# Mutating a minibinder against Acidaminobacter ZapA

The binder covered a largely hydrophobic surface on the cell division protein ZapA from Acidaminobacter, formed by two helices and the neighboring strands. Every structure and outcome described here came from computation, not experiment.

Target sequence: MPDKNKVVVRIMGHEYTLVSEDTREYMQRVANVVDDKMKEIASANKKLSTSMIAVLTALNATDEYLKIVMRNEELEKRIQDPTINQQEVQDKIDALHRNYELKSLEYERLATDFDKLSQSAREHDKTIVALKLKIEEQSRTISERESKVIVLESEKAELSEQLALKERELVDFLDSFQEG

Starting binder, 94 residues: GPKAVIELALTIAYEAMLEDIRDMPDLSEEDKEEFAAQLERRFRRFADELDRNPSGVLSRDEAESARDFILFLFLLEQAMQAEAERQRRRRARS

Predicted complex (target, then binder):
Amino acid sequence: MPDKNKVVVRIMGHEYTLVSEDTREYMQRVANVVDDKMKEIASANKKLSTSMIAVLTALNATDEYLKIVMRNEELEKRIQDPTINQQEVQDKIDALHRNYELKSLEYERLATDFDKLSQSAREHDKTIVALKLKIEEQSRTISERESKVIVLESEKAELSEQLALKERELVDFLDSFQEG
Amino acid sequence: GPKAVIELALTIAYEAMLEDIRDMPDLSEEDKEEFAAQLERRFRRFADELDRNPSGVLSRDEAESARDFILFLFLLEQAMQAEAERQRRRRARS
């Protein structure tokens, strides 16, 4: 079996080591194509991370490849069938373009929905924290009031005892005049 | 050819996203490991699907599999950013 080649290539300022059975010249050419495509996407959209630039590069390359495959299939049918309608070929090309655009919009819509859900989850977390703090404060207030009730009940009991003692002293005083 | 271009671009995206996960300052190490594991499993699935056709020509089914993997990468990026923002906001409140 042939040994694999190692080629160091530079893509968007980063070095990558590629291992392949292909020649160095071929792998460098592939890397140059990827680098050019990534630079093109990066210049059109300055806020994208390197990973997302690479994802979009792969998407564009995959879409280009699918268009070529479909066109080759249609051309093969035209070679085998001399009555192939050019309008039918163009209609299929147009449908593929629309499907690609729809998929792109689906990706954007899903990303937006995910952001909205994430934002809602963050807002609920904030509300939960606030409610927990409020519950803690209310619990503290309840404990303080319960303690105060205990103190007041004790003071009421003490005053009631003092009142009963004074009433007894008054009764005894009045009784001492009657025996008298 | 186009197969090699697509494979290289997705390999770069995979490696860059692994690095992004490792370097994300707002994610716990547990979350970083979970996201990286999901990414690695899905990349291996994609790579295995391409290895089944050794011809070097990317079939329509393989190209569609590449688009499915591309969708996964987009969604994973969004999930990572959402979780990082959640943890960042928690720190800002402490």
């Amino acid at each position: 079996m042939p040994d694999k080649n190692k080629v160091v290539v530079r893509i968007m300022g980063h070095e990558y080591t590629l291992v392949s059975e292909d020649t160095r010249e071929y792998m460098q050419r592939v890397a140059n194509v990827v680098d050019d495509k990534m630079k093109e996407i990066a210049s059109a959209n300055k806020k994208l991370s390197t990973s997302m630039i690479a994802v979009l590069t792969a998407l564009n390359a995959t879409d280009e490849y699918l268009k070529i495959v479909m066109r080759n299939e249609e051309l093969e049918k035209r070679i085998q069938d001399p009555t192939i309608n050019q309008q039918e070929v163009q209609d299929k090309i147009d449908a593929l373009h629309r499907n690609y655009e729809l998929k792109s919009l689906e990706y954007e819509r899903l990303a937006t929905d995910f952001d909205k859900l994430s934002q809602s989850a963050r807002e609920h977390d904030k509300t939960i924290v606030a409610l927990k703090l409020k519950i803690e404060e209310q619990s503290r207030t309840i404990s303080e009031r319960e303690s105060k009730v205990i103190v007041l009940e004790s003071e009421k009991a003490e005053l009631s005892e003092q009142l009963a003692l004074k009433e007894r002293e008054l009764v005894d005083f009045l009784d001492s005049f009657q025996e008298g | 050819g186009p197969k090699a271009v697509i494979e290289l671009a997705l390999t770069i995206a995979y490696e860059a996203m692994l690095e992004d996960i490792r370097d994300m300052p707002d994610l716990s190490e547990e979350d970083k490991e979970e996201f990286a594991a999901q990414l690695e499993r899905r990349f291996r699935r994609f790579a295995d699907e391409l290895d089944r056709n050794p011809s070097g020509v990317l079939s329509r089914d393989e190209a569609e599999s590449a688009r499915d993997f591309i969708l996964f990468l987009f969604l994973l990026e969004q999930a990572m950013q959402a979780e990082a923002e959640r943890q960042r906001r928690r720190r800002a409140r402490s």

The binder's first helix lay across target Val30, Val34, Met38, Ala54 and Ala58, while its third ran from Met52 to Glu73 of the target. Each round mutated the current lead, the best binder so far, and was judged against it. Mutations came in groups, so their individual effects could only be inferred.

## Round 1

The combination of p.Ala4Met and p.Ala9Leu was predicted to strengthen binding. In the first helix, Met4 kept alanine's contacts with target Tyr26 and Val30 and added Met27. Leu9 reached beyond target Thr57 and Ala58 to Val34 and Met38, bridging both helices. The larger side chains probably filled hydrophobic space that alanine left empty, although binder Leu8 lost target Val30 and Ala31. Both mutations entered the current lead.

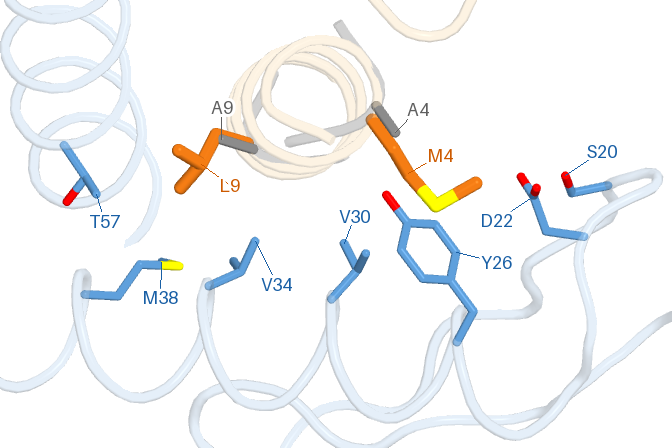
Binder p.Ala9Leu and p.Ala4Met, with old side chains in gray, new ones in orange, and target residues including Tyr26, Val34 and Met38 in blue. Dashes in these pictures mark polar contacts in a single prediction; the text follows the consensus of the predictions, so the two can differ.

## Round 2

With p.Ile12Val, p.Ala13Thr, p.Arg60His and p.Ala66Asn, the design was expected to be a much weaker binder. In the first helix, the shorter Val12 lost target Ala54, and Thr13 shifted from that residue to Val55. In the third, His60 still touched target Glu73 but lacked arginine's salt bridge. A new hydrogen bond from Asn66 to target Thr62 apparently could not compensate.

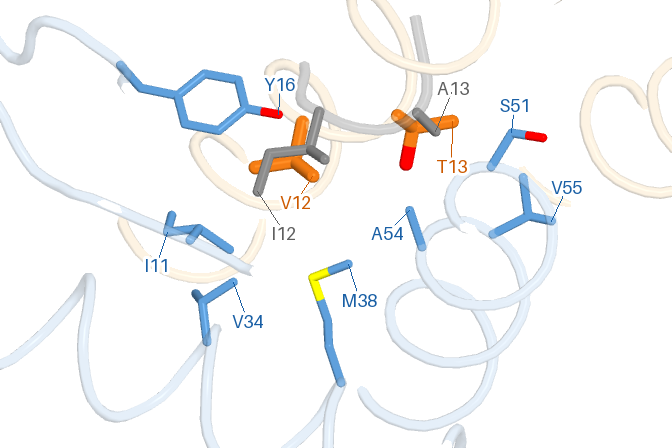
Binder p.Ile12Val and p.Ala13Thr near target Tyr16, Ala54 and Val55.

## Round 3

For p.Ser59Asp, p.Glu64Val, p.Ala66Gln and p.Gln78Lys, the predicted effect was negative. These loop and third-helix positions had previously had little or no target contact. Lys78 now reached target Phe114 and Asp115, while binder Ala63 lost target Tyr65. These peripheral changes did not clearly explain the result.

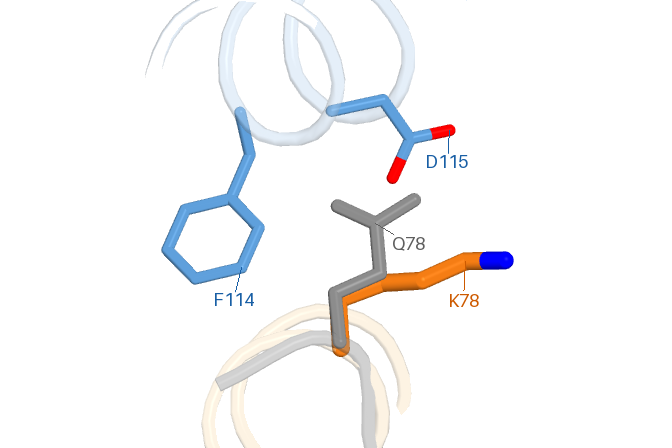
Binder p.Gln78Lys beside target Phe114 and Asp115, with the old binder overlaid on the new pose.

## Round 4

Introducing p.Val5Met, p.Ala47Gln, p.Asp61Arg and p.Ile70Gly gave what was expected to be a stronger binder. Met5 kept target Val34 and extended to Lys37, whose long hydrocarbon stem can suit methionine. Positions 47 and 61 stayed off the interface. Gly70 gave up isoleucine's packing against target Ala58 and Leu59, but elsewhere binder Met4, Ala13 and Arg60 gained target Asp22, Val55 and Met70, respectively. Removing bulk may have let the helices settle differently. All four were carried forward.

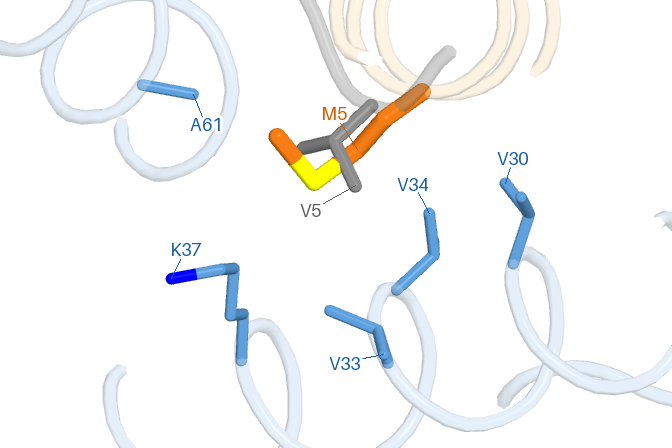
Binder p.Val5Met near target Val34 and Lys37.

## Round 5

The pair p.Ile12Ser and p.Ala13Gly was predicted to weaken binding sharply. The binder could no longer be placed reliably. Ile12 had occupied a pocket of target Ile11, Tyr16, Met38 and Ala54, with Ala13 against Ala54 and Val55. Serine and glycine probably removed too much nonpolar surface, and glycine may also have loosened the helix.

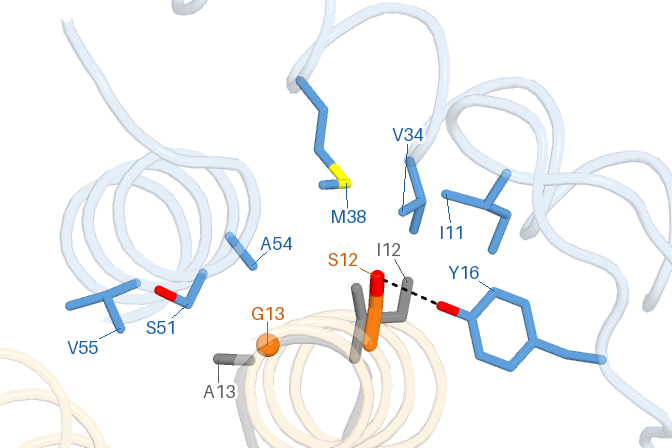
Binder p.Ile12Ser and p.Ala13Gly with target Ile11, Tyr16, Met38 and Ala54.

## Round 6

Together, p.Leu9Asn, p.Leu10Gln, p.Arg90Ser and p.Arg93Lys had a strongly negative predicted effect. Asn9 lost target Met38 and Thr57, Gln10 only grazed Ala58 and Thr62, and binder Ile12 slipped off target Ala54. Positions 90 and 93 made no lasting contact before or after. The likely cost was placing polar amides against a nonpolar surface.

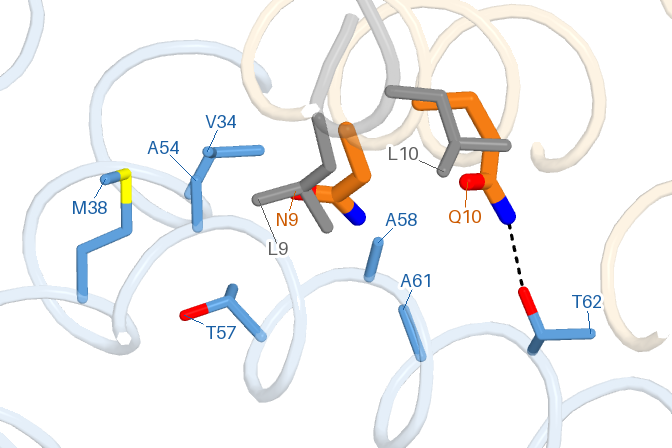
Binder p.Leu9Asn and p.Leu10Gln near target Val34, Met38 and Ala58.

## Round 7

A much weaker binder was expected from p.Arg67Leu, p.Gln78Trp, p.Ala79Leu and p.Arg86Asn, all in the third helix. Leu67, like arginine, merely brushed target Leu59 and Thr62. Trp78 found target Phe114, positions 79 and 86 stayed clear, and binder Ala63 lost target Tyr65. The contacts did not account for so large a decline.

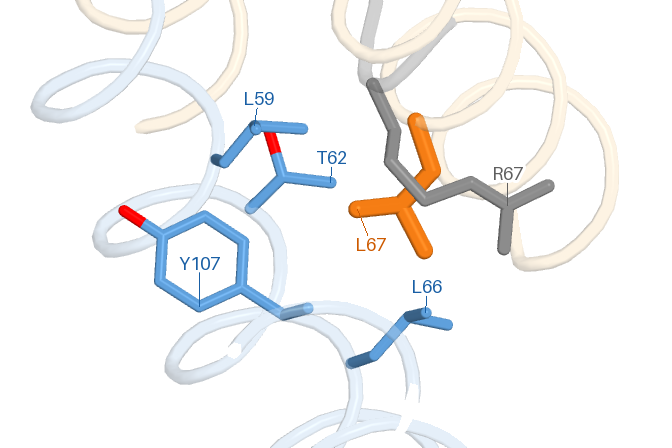
Binder p.Arg67Leu near target Leu59, Thr62 and Leu66.

## Round 8

Mutations p.Met4Val and p.Leu73Val were predicted to weaken binding greatly. Val4 retained only target Val30, losing Asp22, Tyr26 and Met27, which suggested that it lacked the reach this patch needed. In the third helix, Val73 still met target Val55, but binder Leu71 lost target Leu59.

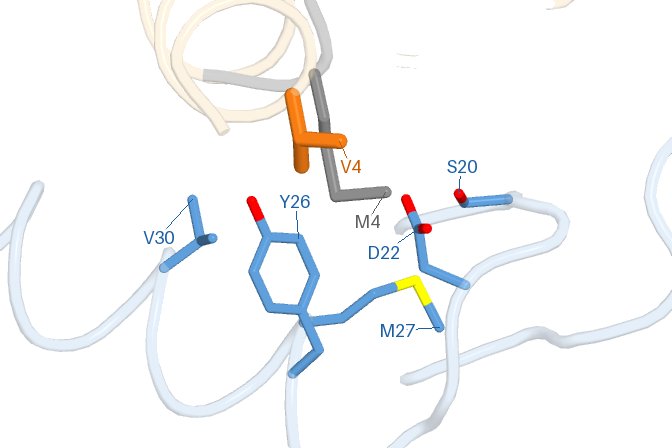
Binder p.Met4Val with target Asp22, Tyr26, Met27 and Val30.

## Round 9

The predicted effect of p.Asp20Glu with p.Glu77Asn was positive. Glu20, in the first helix, kept aspartate's hydrogen bond to target Ser51 and added bonds to the backbone of Thr50 and Ser51. Its extra methylene plausibly brought the carboxylate to the start of that target helix, where free backbone NH groups welcome a negative charge. Asn77 rested against target Met52, as glutamate had. This design became the current lead.

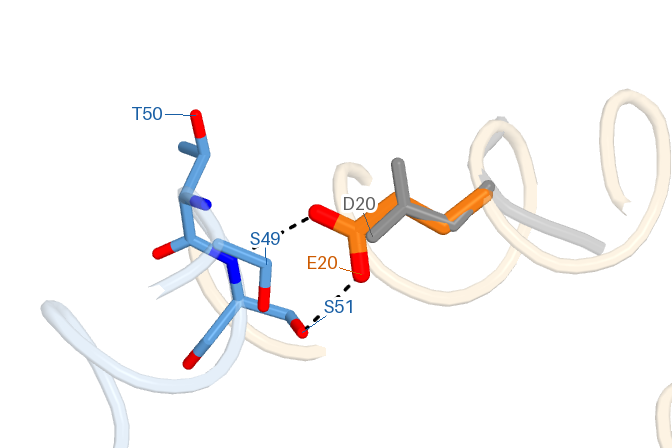
Binder p.Asp20Glu beside target Ser49, Thr50 and Ser51.

## Round 10

Swapping isomers through p.Ile12Leu and p.Leu73Ile was predicted to weaken binding. Leu12 held target Ile11 and Tyr16 but lost Met38 and Ala54, while Ile73 preserved the contact with target Val55. The pocket around binder position 12 appeared sensitive to branching as well as size.

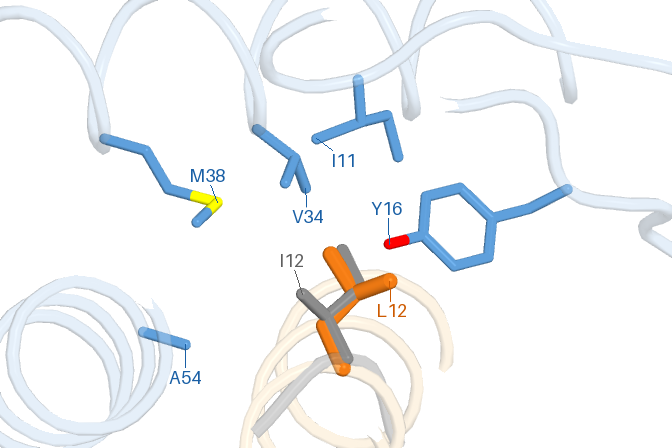
Binder p.Ile12Leu among target Ile11, Tyr16, Met38 and Ala54.

## Round 11

The design carrying p.Leu9Phe and p.Arg60Lys was expected to be a far weaker binder. Phe9 kept leucine's partners and added target Lys37 and Ala61, but Lys60 lost the salt bridge to target Glu73 and scarcely met Met70. The ring may have crowded the groove, the lost charge pair may have dominated, or both.

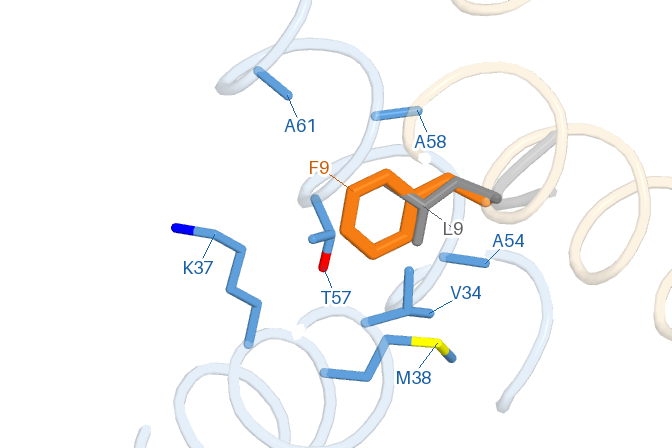
Binder p.Leu9Phe near target Val34, Lys37, Met38 and Ala61.

## Round 12

Combining p.Ile6Val, p.Ile12Val, p.Glu20Gln and p.Leu58Ile produced a large negative predicted effect. Val6 lost target Ala61 and only skimmed Thr62, and Val12 again missed target Ala54. Neutral Gln20 still bonded to target Ser51 but lost both backbone hydrogen bonds. In the loop, Ile58 preserved the packing and backbone bond with target Tyr65. Small losses along the first helix probably added up.

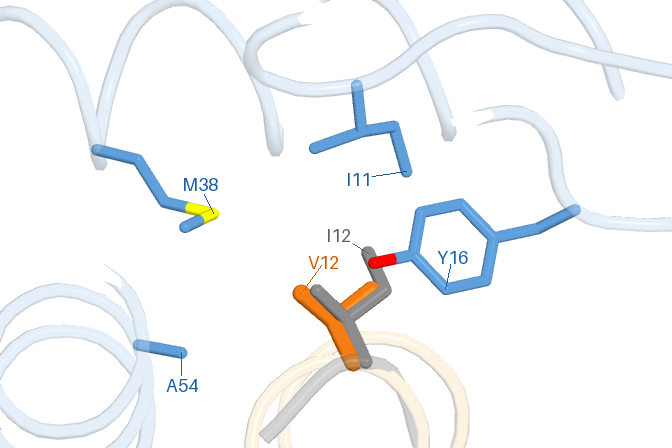
Binder p.Ile12Val with target Ile11, Tyr16, Met38 and Ala54, with the old binder overlaid on the new pose.

## Round 13

Binding was predicted to weaken substantially with p.Met17Tyr and p.Glu64Leu. Tyr17 kept target Ser51 and added Val55, while Leu64 stayed against target Leu66. However, binder Ala16 lost target Thr50, and binder Glu20 lost both backbone bonds. The bulky ring may have displaced this end of the first helix.

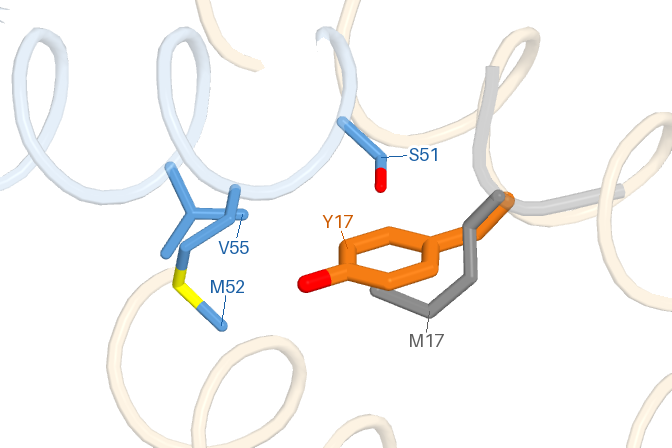
Binder p.Met17Tyr near target Ser51, Met52 and Val55.

## Round 14

For p.Met4Trp and p.Asn77Phe, the predicted effect was strongly negative. Trp4 added target Leu18 and Ser20 and formed hydrogen bonds to Ser20 and Asp22, while Phe77 added target Ser49 to Met52. Yet binder Gly1 switched its backbone bond from target Tyr26 to Asp22, and binder Met5 left target Val34 and Lys37 for Val30. Accommodating tryptophan probably shifted the start of the helix.

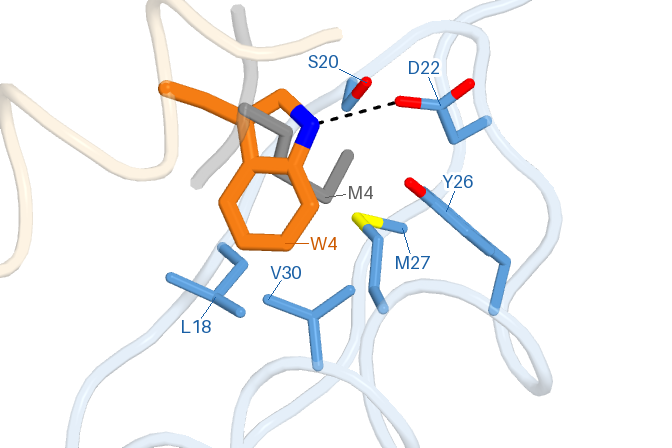
Binder p.Met4Trp with target Leu18, Ser20, Asp22 and Tyr26.

## Round 15

The set p.Leu58Phe, p.Ala63Val, p.Ala66Leu and p.Leu73Tyr was expected to make a much weaker binder. Phe58 kept target Tyr65, Val63 lost it, and Leu66 settled against target Thr62. Tyr73 extended from target Val55 to Met52 and Ser51, hydrogen bonding to the latter. Meanwhile, binder Glu20 lost its bond to the target Thr50 backbone, and binder Arg60 and Leu71 lost target Met70 and Leu59. The added bulk may have pried established contacts apart.

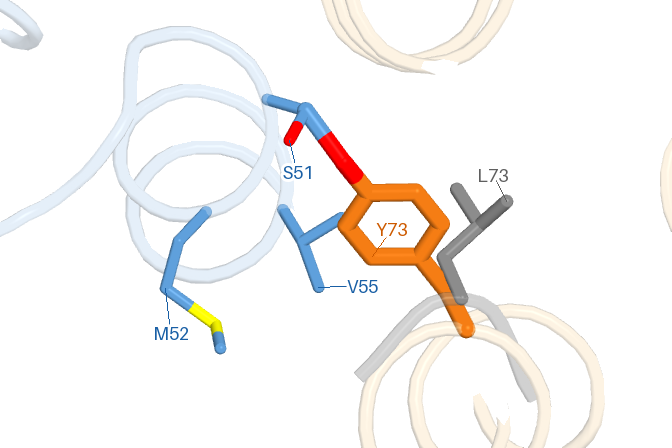
Binder p.Leu73Tyr beside target Ser51, Met52 and Val55, with the old binder overlaid on the new pose.

## Round 16

With p.Leu9Met and p.Gly70Ser, the predicted effect was negative. Met9 traded target Met38 for Lys37 and Ala61, while binder Met5 lost target Val34 and Lys37 and binder Ile6 lost target Ala61. Ser70 gained packing against target Leu59 and a hydrogen bond to Thr62. Methionine at position 9 seemed to compete with its neighbors for space.

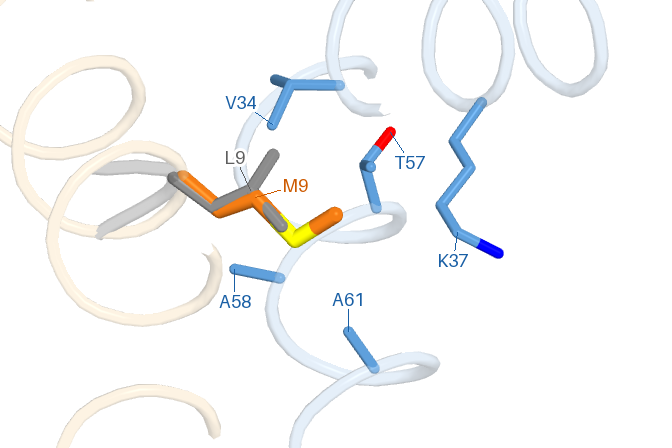
Binder p.Leu9Met near target Val34, Lys37 and Ala61, with the old binder overlaid on the new pose.

## Round 17

Mutations p.Leu9Arg and p.Arg67Leu were predicted to weaken binding severely. No dependable bound arrangement emerged. Leu9 had sat among target Val34, Met38, Thr57 and Ala58, so burying a positive charge there, near target Lys37, was a plausible cause. However, Leu67 had also accompanied a large decline in round 7.

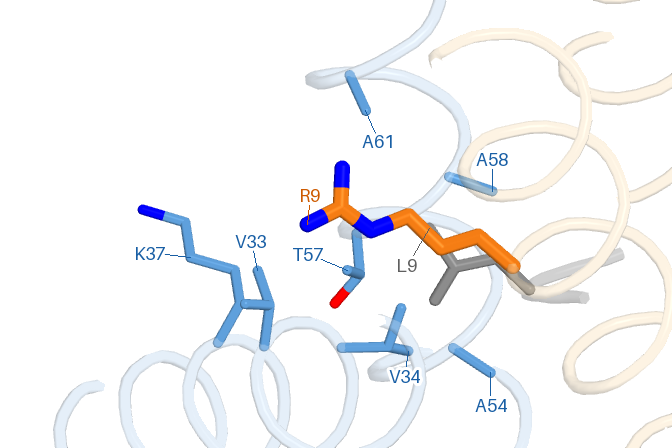
Binder p.Leu9Arg with target Val34, Lys37, Thr57 and Ala58.

## The resulting design

The round 9 design was the best overall, with a confidently modelled interface, and was expected to be a much stronger binder than the start. It carried p.Ala4Met, p.Val5Met, p.Ala9Leu, p.Asp20Glu, p.Ala47Gln, p.Asp61Arg, p.Ile70Gly and p.Glu77Asn.

Final sequence: GPKMMIELLLTIAYEAMLEEIRDMPDLSEEDKEEFAAQLERRFRRFQDELDRNPSGVLSRREAESARDFGLFLFLLNQAMQAEAERQRRRRARS

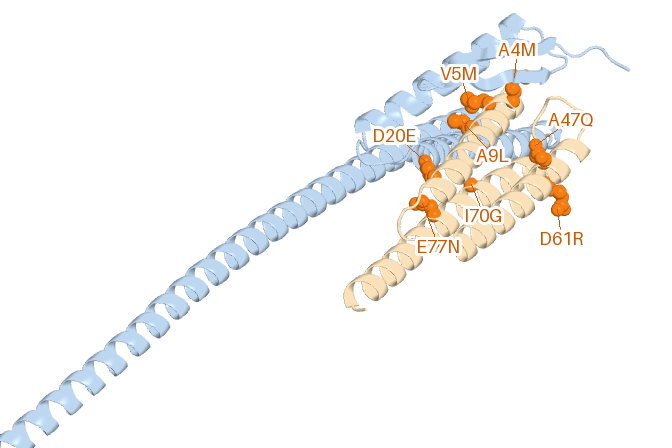
The final complex, with the target in pale blue, the binder in pale orange and side chains that differ from the start as orange spheres.

## What the predictions favored

The predictions favored closely fitted, nonaromatic hydrophobic side chains along the binder's first helix. Leu9 bridged the two target helices, and Ile12 filled the pocket of target Ile11, Tyr16, Met38 and Ala54. Flexible Met4 and Met5 reached target Tyr26 and Met27, and Val34 and Lys37, respectively, while Ile6 and Leu10 covered the target helix from Ala58 to Thr62.

At the edges, they favored two charged anchors: binder Glu20 against the backbone of target Thr50 and Ser51, and binder Arg60 paired with target Glu73. Between them, binder Leu58 and Leu73 held target Tyr65 and Val55.

The changes to avoid, though each was tested alongside others, were polar or charged residues at binder positions 9, 10 and 12, shorter side chains at 4, 6 and 12, and aromatic rings at 4, 9, 17 and 73. Extra contacts repeatedly failed to improve predicted binding when established ones were lost.